# Substitutions in a minibinder for the TSR1 G domain

The target is the Bms1-type G domain of the *Xenopus laevis* pre-rRNA-processing protein TSR1 homolog.

Target sequence: PPHLVIAISLHARAVKDDLFSLVQNNEGDILHVNDQIKGLLALVCPKVKQRWCFIQANRDDLCSLLDLAKVADTLLFLLDPQEGWDSYGDYCLSCLFAQGLPSYVLAVQGMNYIPIKKRADIKKQLSKVIENRFTDAKLFQLDTEQEAAVLIRQISTQKQR

Starting binder sequence: SRRIRRLARSLTRYFRRNGFNVDVKPASDNLVEFDLDDPEQRAAMKFLVHALLPDFDFDSATEVYAFQVSGGTIYFIIRYNGKYLLLRGELR

In silico complex, binder last:
Amino acid sequence: PPHLVIAISLHARAVKDDLFSLVQNNEGDILHVNDQIKGLLALVCPKVKQRWCFIQANRDDLCSLLDLAKVADTLLFLLDPQEGWDSYGDYCLSCLFAQGLPSYVLAVQGMNYIPIKKRADIKKQLSKVIENRFTDAKLFQLDTEQEAAVLIRQISTQKQR
Amino acid sequence: SRRIRRLARSLTRYFRRNGFNVDVKPASDNLVEFDLDDPEQRAAMKFLVHALLPDFDFDSATEVYAFQVSGGTIYFIIRYNGKYLLLRGELR
Repeated sequence: PPHLVIAISLHARAVKDDLFSLVQNNEGDILHVNDQIKGLLALVCPKVKQRWCFIQANRDDLCSLLDLAKVADTLLFLLDPQEGWDSYGDYCLSCLFAQGLPSYVLAVQGMNYIPIKKRADIKKQLSKVIENRFTDAKLFQLDTEQEAAVLIRQISTQKQR
Repeated sequence: SRRIRRLARSLTRYFRRNGFNVDVKPASDNLVEFDLDDPEQRAAMKFLVHALLPDFDFDSATEVYAFQVSGGTIYFIIRYNGKYLLLRGELR
């Protein structure tokens, strides 16, 4: 069966339709076109030896988001490079911690639009924000196909709950 | 898990109630998988999917998985022609 990854945007700016295009380019023409669940994007990557189903949760529908998190094999938290998460995202995290988390990974998109000289400081600030809520969490960049491949490899090799 | 076994039993009851001799089994801790090479399972899934999405050409489907969330809502992941469809439904 496919590995279920539920992407949860922790910031209003961390909602990117092109997130899954990076994964899709490694797997051919796979596009989700079904809106029976608001804001849901399903993508499966059959070319990797592991089958994947990436579903982007609708952050405006907290009940659906929490429901999807209960069945996920892995949560993919999407962060903003400058702020990490917003107050709504922080509330979502509180709800998710209360119900119990499966395995997860943290990713940031948009670092490639940050001047190179400032990226080290931004990463340092993000690490401090992340350490306030997460223990031993690794932060991944998710701006290129190569970075997406690294993220997928991490998800496939890390210990599942 | 108990959740996935309960889903499998619920789907089995639903199909048997509707005239299909199908025994649904878990594929993982959180997914049920259907054997679409089994004509009875294919017919049962075609019946269910037609009720949810009448215009979908289920004859093109090659894989179906299901999972359930709180409140009895069931999601189906359907592979067809190298593409994927996610459907939401409730058993009645």

All structures here are computer models, and the effects on binding are predicted from them rather than measured.

## Val69→Ser

Val69 lies in the binder's second strand and has no assignable contacts, because the starting design cannot be placed reliably on the target. Serine is predicted to be neutral. Placement stays uncertain, and the starting design remains the parent sequence.

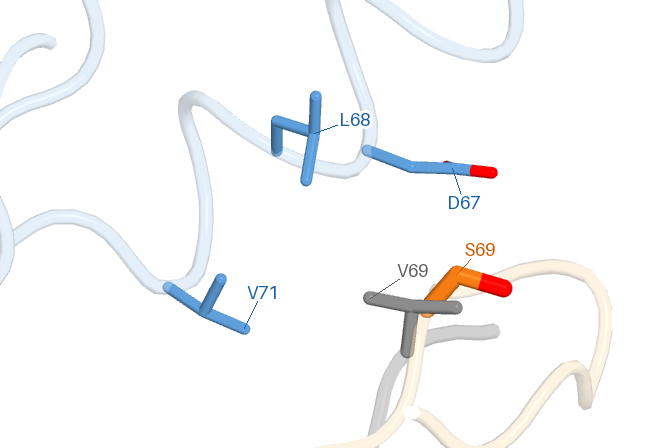
Val69→Ser is shown with the old side chain gray, the new one orange, and target Asp67, Leu68 and Val71 blue. These views use one predicted model apiece and draw its polar contacts as dashes; the discussion ignores those that don't recur across predictions.

## Ala27→Tyr, Ser70→Trp and Arg79→Tyr

Aromatic residues replace the binder's loop residues Ala27 and Ser70 and its third-strand Arg79, none of which has a defined partner. Predicted binding is as poor as before. No dependable interface emerges, and the set is dropped.

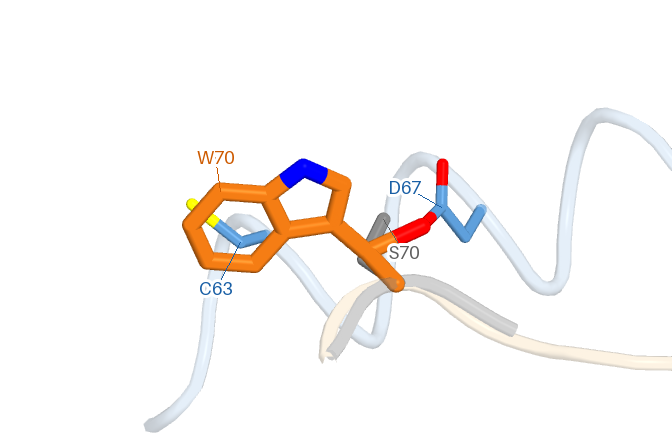
Ser70→Trp is shown near target Cys63 and Asp67, with the old binder laid onto the new pose.

## Phe67→Leu

Binder Phe67, in the second strand and without established contacts, trades its ring for a branched aliphatic group. The substitution is predicted to be neutral. The binding mode remains unresolved, and phenylalanine stays.

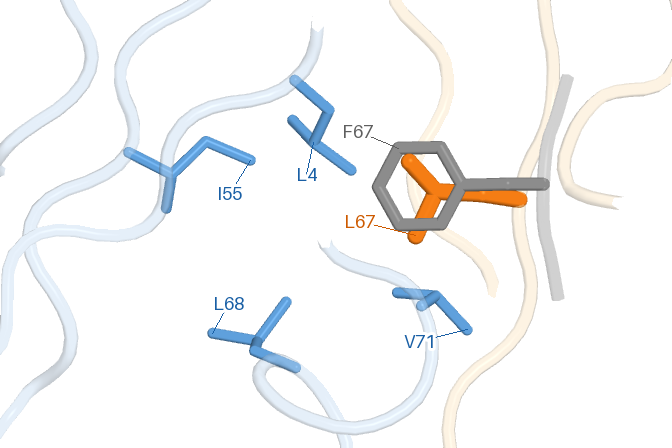
Phe67→Leu appears with target Leu4, Ile55, Leu68 and Val71.

## Ile77→Lys

A positive charge replaces hydrophobic Ile77, whose partners are unknown, in the binder's third strand. Predicted affinity is no better. The design still lacks a reliable placement and is set aside.

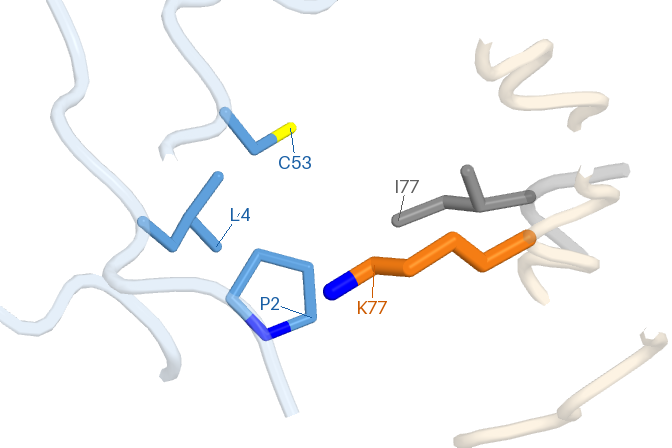
Ile77→Lys is drawn with target Pro2, Leu4 and Cys53.

## Gln41→Leu, Glu63→Arg and Leu86→Val

This design alters the binder's Gln41 in the second helix, Glu63 in the second strand and Leu86 in the fourth, all without defined contacts. Together the substitutions are predicted to be neutral. The interface remains uncertain, and none is kept.

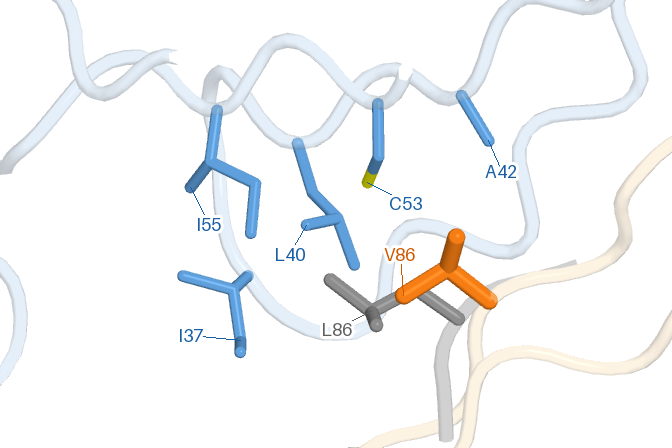
Leu86→Val is shown with target Ile37, Leu40, Ala42, Cys53 and Ile55.

## Asn30→Arg

Binder loop residue Asn30, with no assignable partner, becomes a long, cationic arginine. Predicted binding stays equally poor. The added reach and charge do not settle the complex, so asparagine remains.

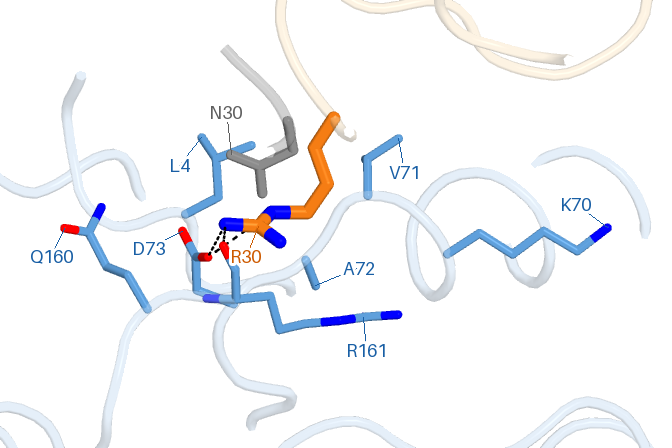
Asn30→Arg appears with target residues including Lys70, Val71 and Asp73.

## Asn30→His

The same binder asparagine, its contacts still undefined, gives way to histidine. This too is predicted to be neutral. No trustworthy arrangement appears, and the parent sequence is unchanged.

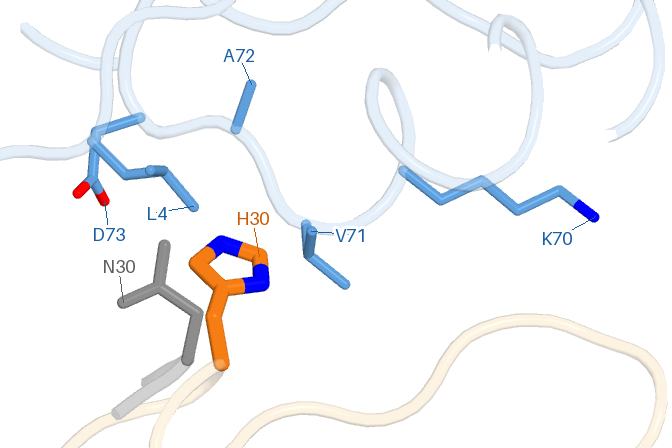
Asn30→His is drawn with target Leu4, Lys70, Val71, Ala72 and Asp73.

## Leu85→Ala

Leu85, in the binder's fourth strand and without known partners, is shortened to alanine. The substitution is predicted to strengthen binding and enters the parent sequence. The binder now takes a defined position, with Ala85 just grazing target Leu31 and Asn34. Leucine may have fitted awkwardly here, but such light contacts do not explain the gain.

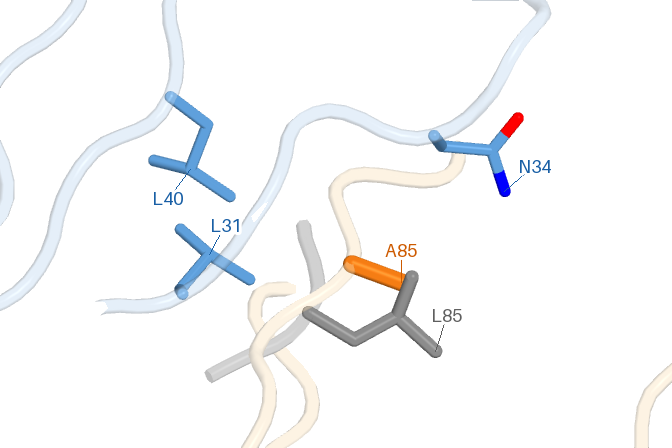
Leu85→Ala is shown with target Leu31, Asn34 and Leu40.

## Ala85→Trp

Binder Ala85, in marginal contact with target Leu31 and Asn34, becomes tryptophan. Predicted affinity is about the same, and alanine is retained. The indole rests against target His32 and Asn34. Elsewhere, binder Arg3 gains a hydrogen bond to the backbone of target Lys70, while binder Tyr84 leaves target Ala42. Since so large a residue is tolerated, size alone seems not to explain leucine's disadvantage.

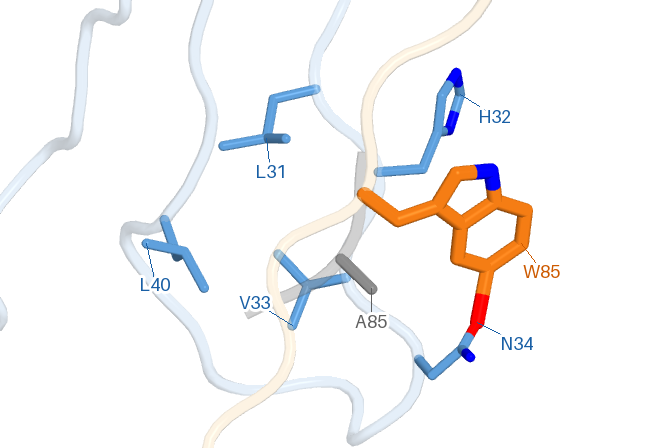
Ala85→Trp appears with target Leu31, His32, Val33, Asn34 and Leu40.

## Gln68→Leu

Leucine replaces Gln68, a second-strand binder residue that only brushes target Val71. The predicted effect is neutral, so glutamine stays. Leucine makes the same glancing contact, probably burying too little surface to profit from its hydrophobicity, and contacts elsewhere are both gained and lost.

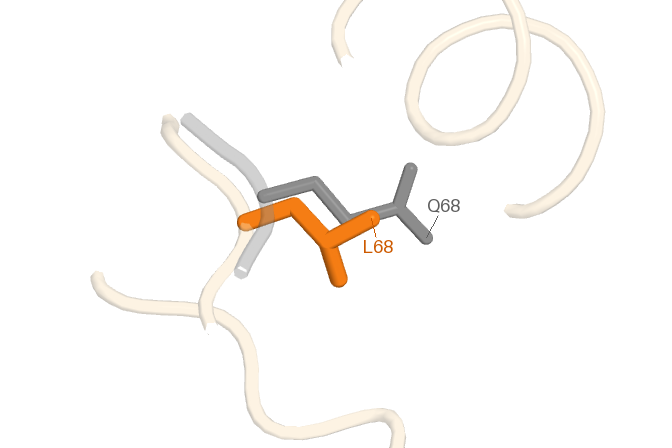
Gln68→Leu is shown with no target residue close enough to be drawn.

## Leu31→Thr

The binder's Leu31, a loop residue lying against target Pro2, becomes threonine. This is predicted to be strongly deleterious and is not kept. The binder loses its defined placement, suggesting that a short, polar, β-branched side chain cannot replace leucine against the nonpolar proline ring.

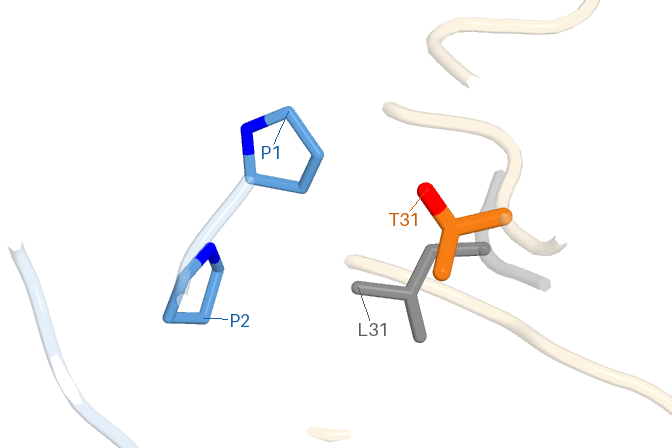
Leu31→Thr is drawn with target Pro1 and Pro2.

## Leu31→Met

Methionine now replaces binder Leu31 at its contact with target Pro2. Predicted affinity is much higher, and this design becomes the parent sequence. Met31 covers both Pro1 and Pro2 of the target, plausibly because its flexible, unbranched chain reaches further while remaining hydrophobic. A close approach between the like charges of binder Arg3 and target Lys70 also disappears, which may contribute.

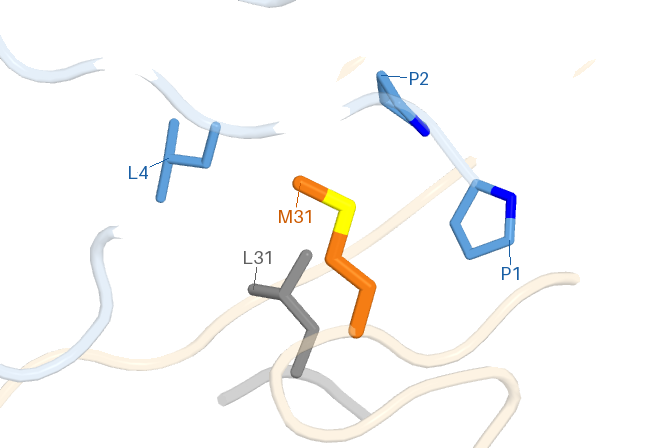
Leu31→Met is shown with target Pro1, Pro2 and Leu4.

## Met31→Leu, Leu53→Ala and Leu87→Phe

This design changes binder Met31, which covers the target's Pro1 and Pro2; loop residue Leu53, which skims target Val33 and Asn34; and fourth-strand Leu87, which rests on target Asn34. The combination is predicted to weaken binding greatly and is discarded. No reliable interface remains. Giving up methionine probably accounts for part of the loss, but earlier designs with Leu31 held their position, so one or both of the other substitutions likely add to it.

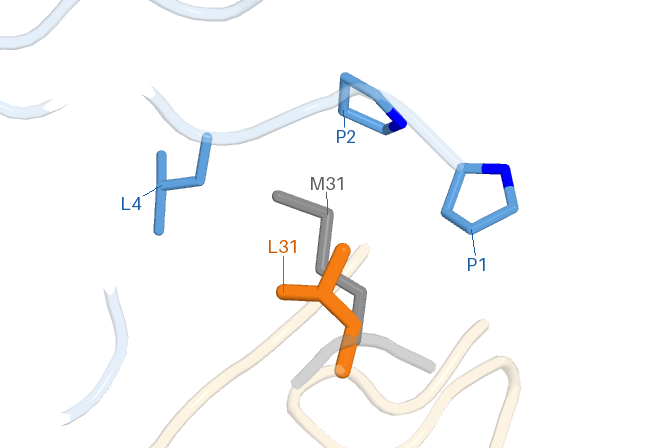
Met31→Leu appears with target Pro1, Pro2 and Leu4.

## Glu33→Val, Phe56→Ile and Ser70→Arg

In the binder, first-strand Glu33 lightly contacts target Pro1, loop residue Phe56 has no persistent target partner, and loop residue Ser70 sits against target Asp67 and hydrogen-bonds to it. With all three replaced, predicted affinity is much lower, and the parent sequence stands.

Neither Val33 nor Ile56 engages the target consistently. Arg70 exchanges the Asp67 bond for one to target Gln99, and both it and binder Arg3 come close to target Lys70. Charge repulsion is a plausible cause, although the substitutions are not separated here.

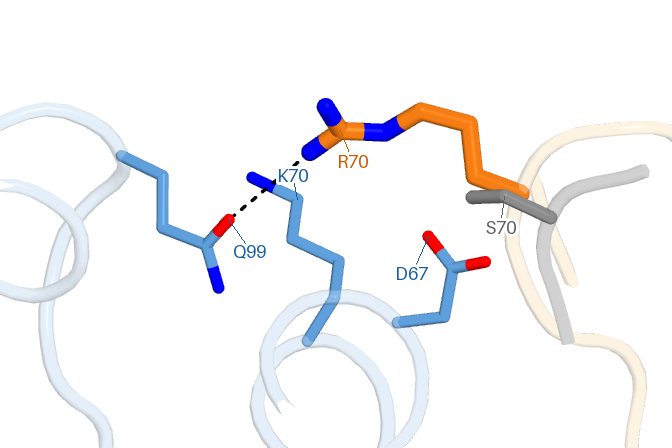
Ser70→Arg is drawn with target Asp67, Lys70 and Gln99.

## Ile4→Val, Ser70→Gly and Leu86→Val

Three binder residues shrink: Ile4 in the first helix, which has no lasting target contact; Ser70, bonded to target Asp67; and Leu86, which lies against target Ile37 and Ile55. The set is predicted to be beneficial, and all three are carried forward.

Val4 still has no lasting partner, Gly70 only grazes target Asp67, and Val86 shifts to target Leu31 and Leu40. Binder Ser28 also meets target Pro1, while binder Tyr75 leaves target Leu68. The sheet may seat more comfortably, but no single substitution can be credited.

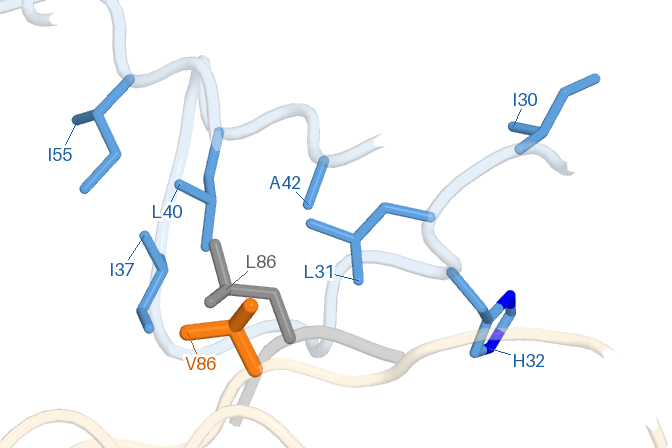
Leu86→Val is shown with target residues including Leu31, Ile37, Leu40 and Ile55.

## Gly70→Arg

Binder Gly70, in slight contact with target Asp67, becomes arginine. The substitution is predicted to weaken binding, so glycine is retained. Arg70 forms a salt bridge with target Asp67 and a hydrogen bond to target Gln99, favorable contacts that do not explain the loss. The cost of accommodating and desolvating a long, charged side chain may outweigh them.

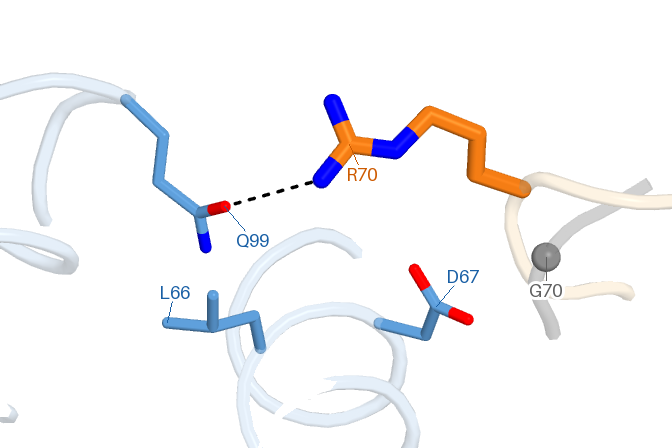
Gly70→Arg appears with target Leu66, Asp67 and Gln99.

## The resulting design

The best design carries Ile4→Val, Leu31→Met, Ser70→Gly, Leu85→Ala and Leu86→Val. Its predicted affinity is much higher than that of the starting design, and its interface is modelled with confidence.

Final binder sequence: SRRVRRLARSLTRYFRRNGFNVDVKPASDNMVEFDLDDPEQRAAMKFLVHALLPDFDFDSATEVYAFQVGGGTIYFIIRYNGKYAVLRGELR

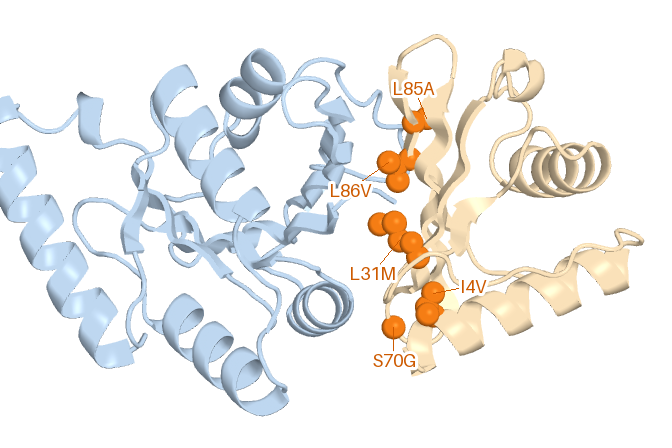
The whole final complex is shown with the target pale blue, the binder pale orange, and side chains that differ from the start as orange spheres.

## What this target asks of a binder

The predictions favor a hydrophobic sheet face. Binder Phe67 lies against target Leu4, Ile55 and Val71, and binder Val69 against target Asp67 and Leu68. Alongside them, binder Tyr75 meets target Ile37 and Ile55, binder Ile77 meets target Pro2 and Cys53, and binder Val86 meets target Leu31 and Leu40.

Polar contacts complement this surface. Binder Asn30 hydrogen-bonds to target Asp73 and the backbone of target Val71. Target Arg51 forms a salt bridge with binder Glu63 and a hydrogen bond with binder Tyr84, whose backbone also pairs with that of target His32. These roles are read from the final model, as none of these sheet or polar positions is varied alone in a well-placed binder.

The clearest predicted preference is at binder position 31, where long, flexible, nonpolar methionine joins binder Tyr65 against target Pro1 and Pro2. Leucine serves much less well there, and threonine should be avoided. Binder position 85 accepts alanine or tryptophan in preference to leucine, while position 68 takes glutamine and leucine about equally. At binder position 70, the predictions favor a small residue over arginine, even when arginine makes a salt bridge, and more tentatively they favor keeping positive charge away from the side chain of target Lys70.